# Designing a minibinder against a bacterial transcriptional activator domain-containing protein

The target is a bacterial transcriptional activator domain-containing protein from unclassified Candidatus Stahlbacteria.

Target sequence, possibly a single domain: MRLQALNLYREDLFPEDIYEDYTTVERERLRENYLETLLKVSEFFLEKGEYDIAIRYANRVLAKDRLCEDGYRLLILLEYKKGNRTEAIRIYKKYRDYLKDELGVGPDEEITGIYERITHR

Starting binder: MIENMLIALMAYKQFGDADKAKEYVKNNPDISDEDKEVVYEFIDLIKGLGSAQVSDLLNEVYRDYLASQ

Co-folded model of the target and the binder:
């Protein structure tokens, strides 16, 4: 079964669609759509308890957008669920410091609430 | 689980339509009923992507699959 499904893929090793000429606006829309999809994939694996795979996709988001709050939120929660409480705290503080340095603001209530749960309970 | 995501991406790329991709998966006797449900969920996750985005994600997921073998 799985070998036959993989045989359907052979032509995508030369992805000519990547070379399409896009305007700046279209390119930014496609980038945002792709990041949203990576976030959804990470959330799906989190829901299924596949934390290492979910972290890989959350990190792919952050590699493309270093200030993506949803990416940090997922990464903090994922590390906590793996039992890496210290790493989850470090990631929150890194994000908090980035926001202060770049925008002069603090984190949103949602991500702060996750941090408070991790540190208090 | 990564294999089910590959199946979803390959079927969606083949047919360009979420309903047609799901029909292919539904009618495939080599996919267990449990795996079919997971594949449907992945199709719904990716169905808003453009063709180039599907190809990019497929290449990334395929490389992850190879690394996991």
């Amino acid at each position: 079964m799985r070998l036959q499904a993989l045989n359907l893929y052979r032509e995508d090793l030369f992805p000519e669609d990547i070379y399409e000429d896009y305007t700046t606006v279209e390119r930014e829309r496609l980038r945002e759509n792709y990041l949203e999809t990576l976030l959804k994939v990470s959330e799906f694996f989190l829901e299924k308890g596949e934390y290492d795979i979910a972290i890989r996709y959350a990190n792919r988001v952050l590699a493309k957008d270093r200030l993506c709050e949803d990416g940090y939120r997922l990464l903090i929660l994922l590390e906590y669920k793996k039992g890496n409480r210290t790493e989850a705290i470090r990631i929150y503080k890194k994000y908090r410091d980035y926001l202060k340095d770049e925008l002069g603001v603090g984190p949103d209530e949602e991500i702060t609430g996750i941090y408070e749960r991790i540190t208090h309970r | 689980m990564i294999e089910n995501m590959l199946i979803a991406l390959m079927a969606y790329k083949q047919f360009g339509d979420a309903d047609k991709a799901k029909e292919y998966v539904k009618n495939n006797p080599d996919i267990s009923d449990e795996d079919k449900e997971v594949v449907y969920e992945f199709i719904d996750l990716i169905k808003g992507l453009g063709s180039a985005q599907v190809s990019d994600l497929l290449n990334e997921v395929y490389r992850d699959y190879l690394a996991s073998q």

All structures and binding outcomes here are computed predictions, not measurements.

Round 1. The binder substitutions I7V and L49N leave the score about level, so the starting design remains the incumbent. In helix 1, position 7 moves from target A5 to target M1 and L6. Loop residue 49 trades packing against target T37 for a hydrogen bond to it and contact with Y34. Binder E3 loses its salt bridge to target R2, so gains and losses may cancel.

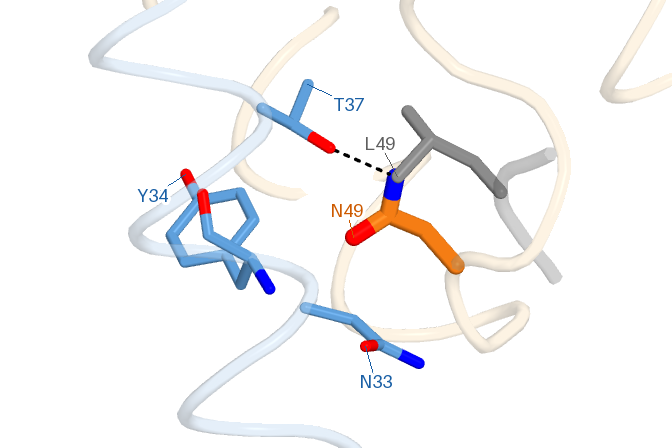
L49N beside target N33, Y34 and T37, with the old side chain gray, the new one orange and target residues blue. These views use one predicted model apiece and draw its polar contacts as dashes; the description keeps to bonds found in a majority of the models.

Round 2. M5L with D56E is superior by the score, and both are carried forward. Leucine keeps methionine's hydrophobic contacts with target V41 and F45. In helix 4, the longer glutamate gives up target I18 but reaches K64 to form a salt bridge. Either that charge pair or leucine's lower flexibility could explain the gain.

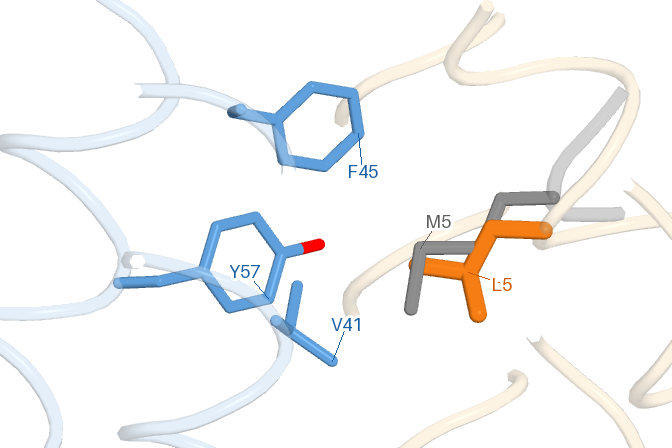
M5L beside target V41, F45 and Y57.

Round 3. Introducing L6M and Y62M makes little difference, and neither is kept. Binder L6 rests against target L3, and binder Y62 against target L13 and F14, whereas neither methionine finds a steady partner. The contacts do not explain why this costs so little.

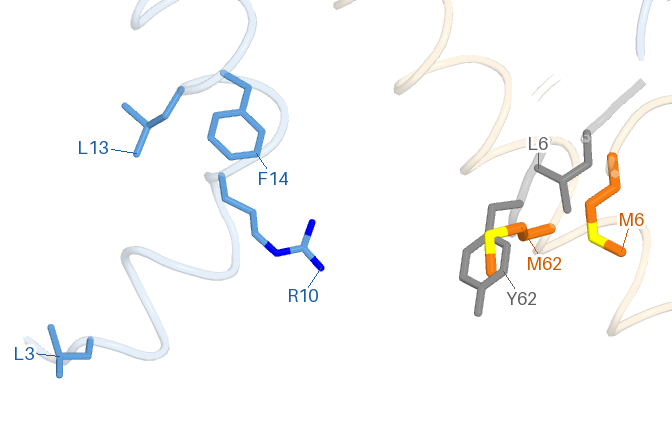
Y62M and L6M near target L3, R10, L13 and F14.

Round 4. E3L, L6S, L49K and E60R together are far inferior by the score. The variant cannot be placed reliably on the target, so only the old contacts offer clues. Binder E60 pairs with target R60, and arginine would put like charges together. L6S and L49K may also weaken hydrophobic packing at target L3 and Y34, respectively.

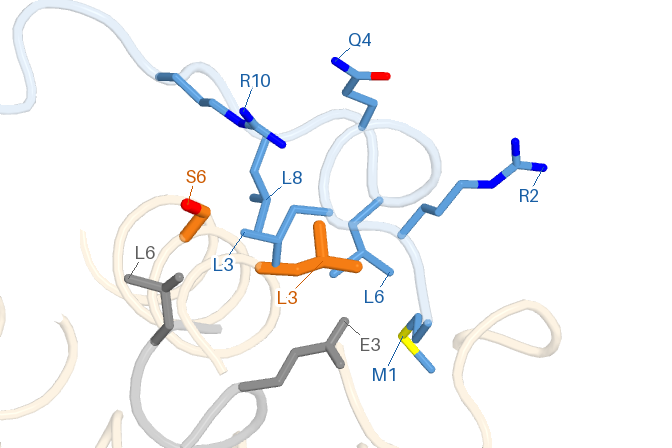
E3L and L6S laid onto the incumbent's pose, near target M1, R2, L3 and L6.

Round 5. With L5M and Y24W, the design is inferior to the incumbent. Methionine still touches target V41 and F45. In helix 2, tryptophan contacts target L6 but loses tyrosine's hydrogen bond to that residue's backbone, along with the packing against target L8. The missing hydroxyl is a plausible cause, though the reversal at position 5 may contribute.

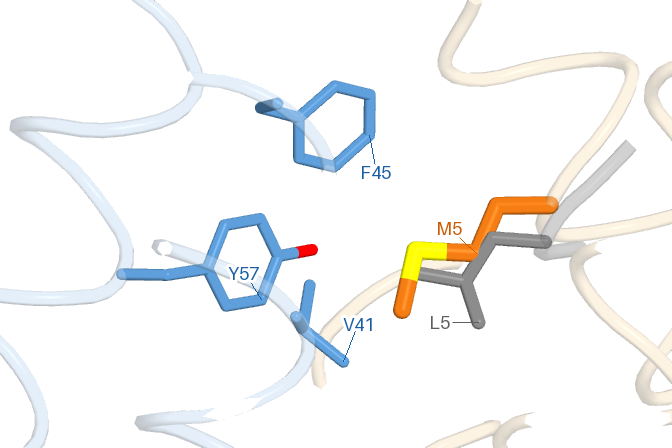
L5M beside target V41, F45 and Y57.

Round 6. The pair A11L and L49Q proves inferior by the score. Position 11 only grazes target L8 with either side chain. Glutamine at 49 hydrogen-bonds to target T37 and the N33 backbone but leaves Y34, while binder Q53 loses its bond to the target L30 backbone. The new polar contacts apparently fail to repay these losses.

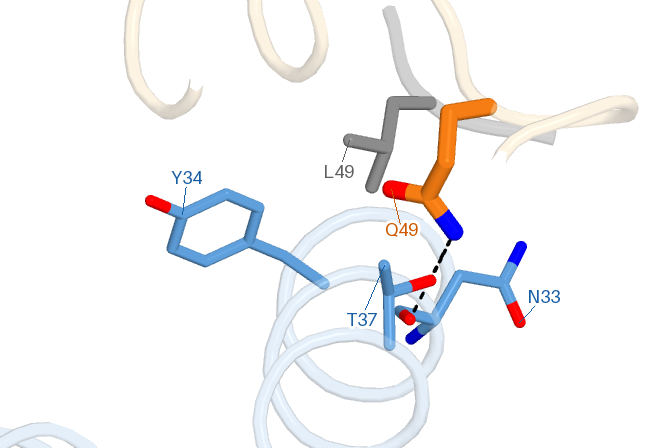
L49Q beside target N33, Y34 and T37.

Round 7. S51V and S55D, both in helix 4, roughly tie with the incumbent, which stays. Position 51 has no steady target contact before or after, and position 55 merely brushes target L13 in place of P15. Such peripheral side chains probably have little to gain or lose.

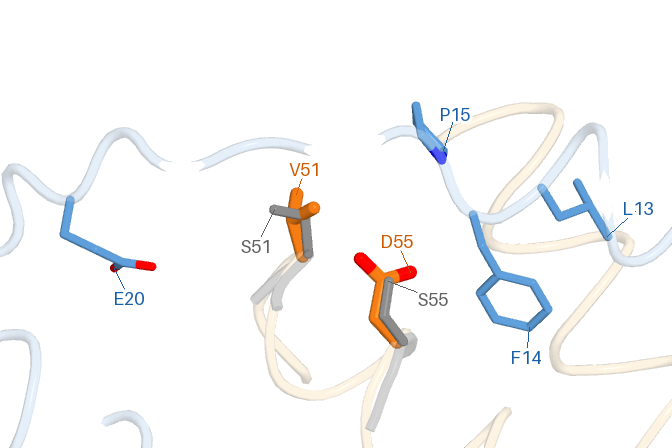
S55D and S51V near target L13, F14, P15 and E20.

Round 8. Combining Q14K, E41Q, F42L and Q53L leaves the score essentially unchanged, and the set is dropped. Positions 14 and 53 lose hydrogen bonds to the target backbone, although leucine at 53 lies against target L30, N33 and Y34. In helix 3, Q41 gains a hydrogen bond to target K48, and L42 preserves contact with target F44. These exchanges may balance out.

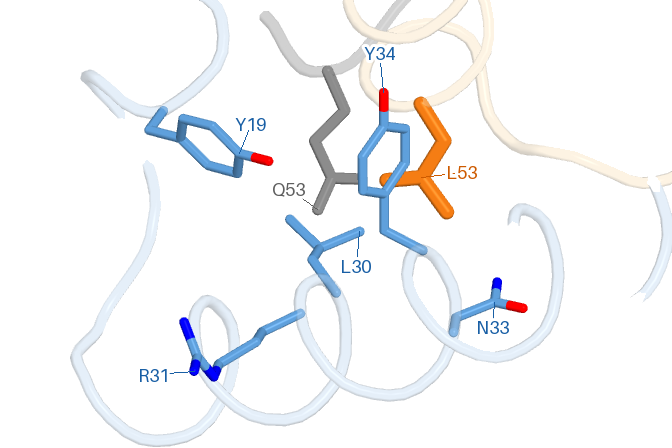
Q53L among target Y19, L30, R31, N33 and Y34.

Round 9. M1S plus Q53K is inferior by the score. The binder's first methionine covers target F44, F45 and K48, a patch that the small serine hardly reaches. Lysine at 53 retains target Y34 but loses both packing and the backbone hydrogen bond at L30. Either loss could be responsible.

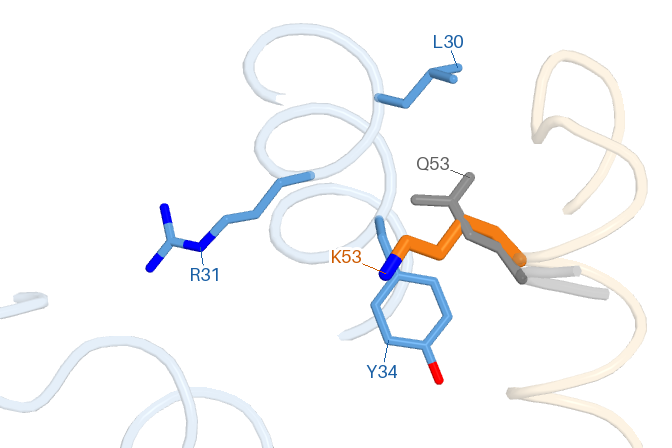
Q53K beside target L30, R31 and Y34.

Round 10. G50S and Q53Y give a superior design, which becomes the incumbent. Serine in the loop settles against target L30, which glycine only skims. Tyrosine gives up glutamine's backbone hydrogen bond but spreads across target L30, R31 and Y34. Broader packing seems to suit this stretch of target helix, though the two contributions cannot be separated.

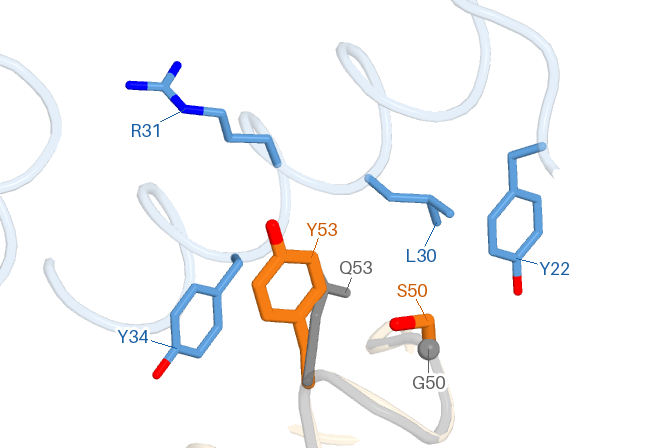
Q53Y and G50S beside target Y22, L30, R31 and Y34.

Round 11. L6M paired with F42L scores on a par with the incumbent and is not retained. This time methionine maintains the contact with target L3. Leucine at 42 keeps target F44 but loses F45, while binder L45 gains contact with target F44, perhaps compensating. An aromatic ring at 42 appears dispensable.

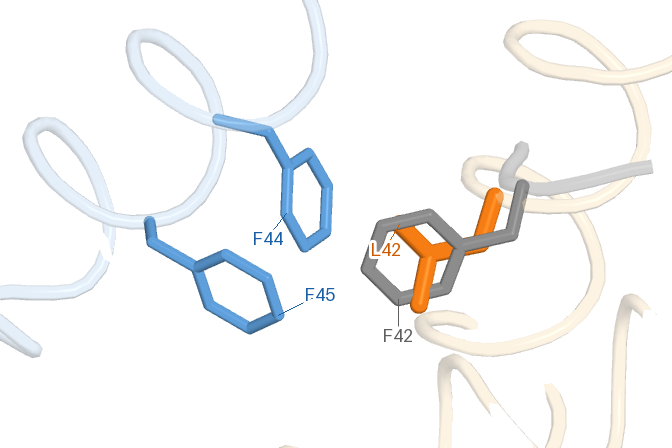
F42L beside target F44 and F45.

Round 12. The variant carrying M1S, L45I, A52E and Y53I is far inferior by the score. Isoleucine at 45 adds target F44, and glutamate at 52 hardly touches the target, but isoleucine at 53 loses target R31. The binder shifts, and its positions 1, 2 and 5 all stop packing against target F45. Loosening two separate patches may account for the large drop.

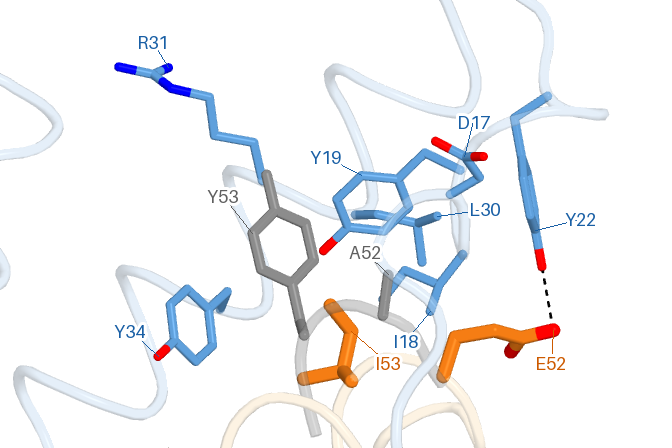
Y53I and A52E near target D17, Y22, L30, R31 and Y34.

Round 13. F42Y and D64E make the design far inferior to the incumbent. Tyrosine keeps target F44 but loses F45. Glutamate preserves aspartate's salt bridges to target R56 and R60 and its hydrogen bond to Y57, yet binder V61 parts from that tyrosine. These modest changes hardly explain so large a fall, though a hydroxyl in a hydrophobic patch or a strained longer acid might.

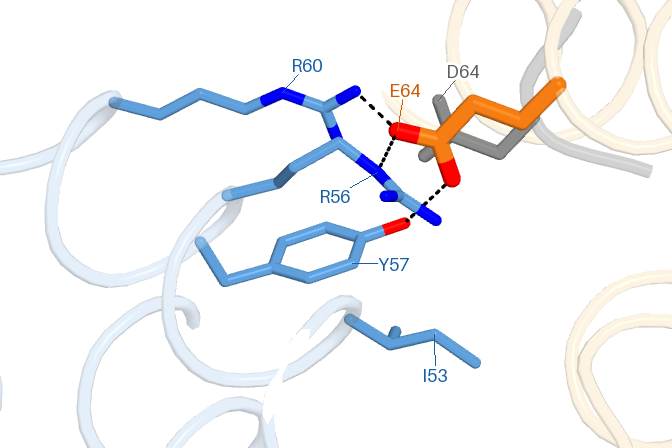
D64E beside target I53, R56, Y57 and R60.

Round 14. For I31K with Y53R, the result is far inferior by the score. Loop residue I31 leans on target L6, whereas lysine makes no lasting contact. Arginine at 53 keeps only target Y34, possibly because target R31 repels it. The binder also shifts, and helix 1 loses packing with target L3, L6 and L8. Positive charge may be a poor replacement at either site.

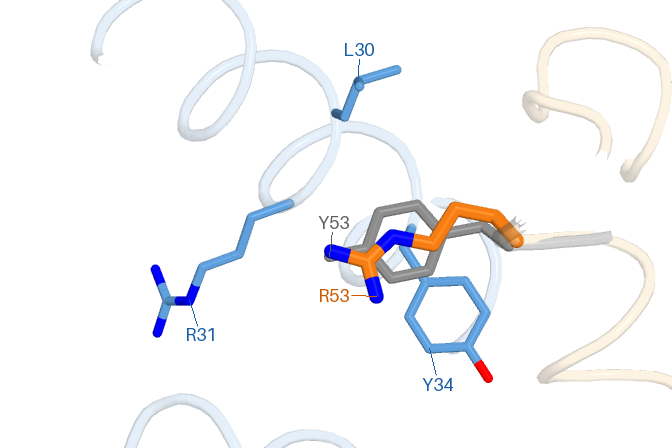
Y53R beside target L30, R31 and Y34.

Round 15. S51P together with Y53L comes out inferior. Proline makes no steady target contact, and leucine touches target N33 instead of R31. The preceding binder loop loses its hydrogen bond to target N33 and its packing on L30 and Y34. Proline's backbone constraint or the missing aromatic ring could be unsettling that loop.

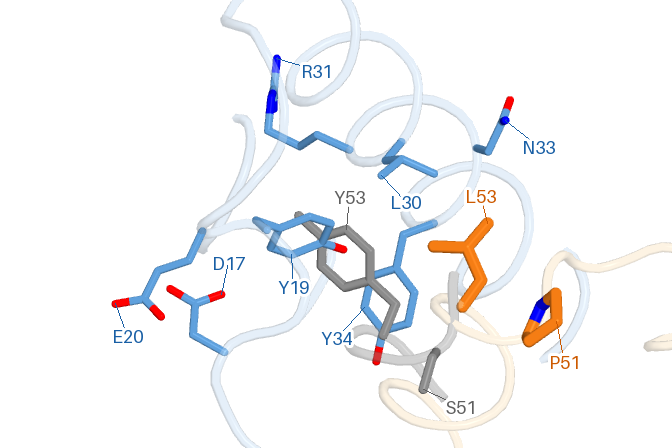
Y53L and S51P near target E20, L30, R31, N33 and Y34.

Round 16. V38S, F42L, L45I and L57F are jointly superior by the score, and all are kept. In helix 4, leucine at 57 scarcely reaches the target, whereas phenylalanine nestles among target Y34, L38, V41 and Y57. In helix 3, S38 largely withdraws from target F44, L42 retains it, and I45 gains it. Filling the hydrophobic space at 57 is a likely explanation, but that substitution is never tested alone.

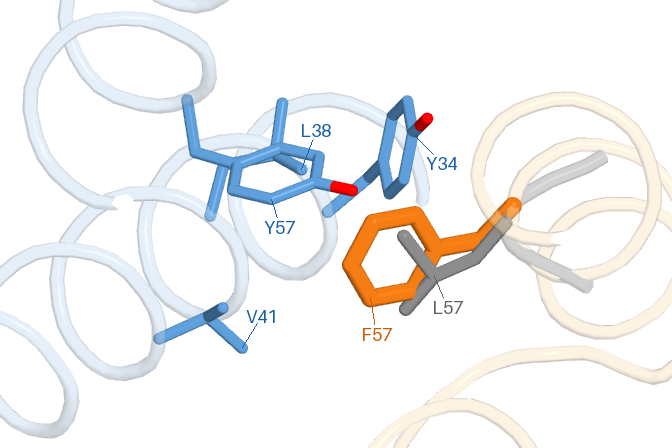
L57F among target Y34, L38, V41 and Y57.

The best design overall carries M5L, V38S, F42L, L45I, G50S, Q53Y, D56E and L57F. It is far superior to the start by the score, and its interface is predicted with confidence.

Final binder: MIENLLIALMAYKQFGDADKAKEYVKNNPDISDEDKESVYELIDIIKGLSSAYVSEFLNEVYRDYLASQ

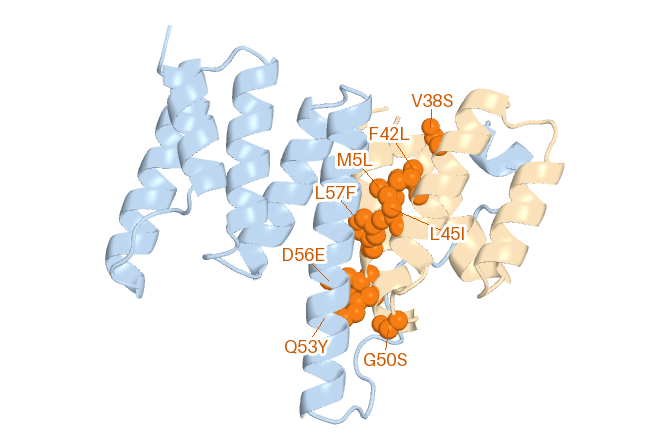
The final complex, with the target pale blue, the binder pale orange and side chains that differ from the start as orange spheres.

What the predictions favor for this target is broad hydrophobic packing flanked by acidic residues, although every round mixes substitutions and individual preferences remain inferences. Binder helix 4 carries much of the interface, with aromatic rings favored at 53, across target L30, R31 and Y34, and at 57, among target Y34, L38, V41 and Y57. Aliphatic side chains at binder 5, 42 and 45 suit the target's V41, F44 and F45 patch, while binder L49 and S50 add packing from the loop. Binder E56, E60 and D64 complement target K64, R60 and R56.

The predictions favor retaining binder M1 and I31 as hydrophobic residues and Y24 for its hydrogen bond to the target backbone. They argue against positive charge at binder 31, 49, 53 or 60, against trading the ring at 53 for a smaller aliphatic group, and against combining F42Y with D64E, conservative as that pair looks.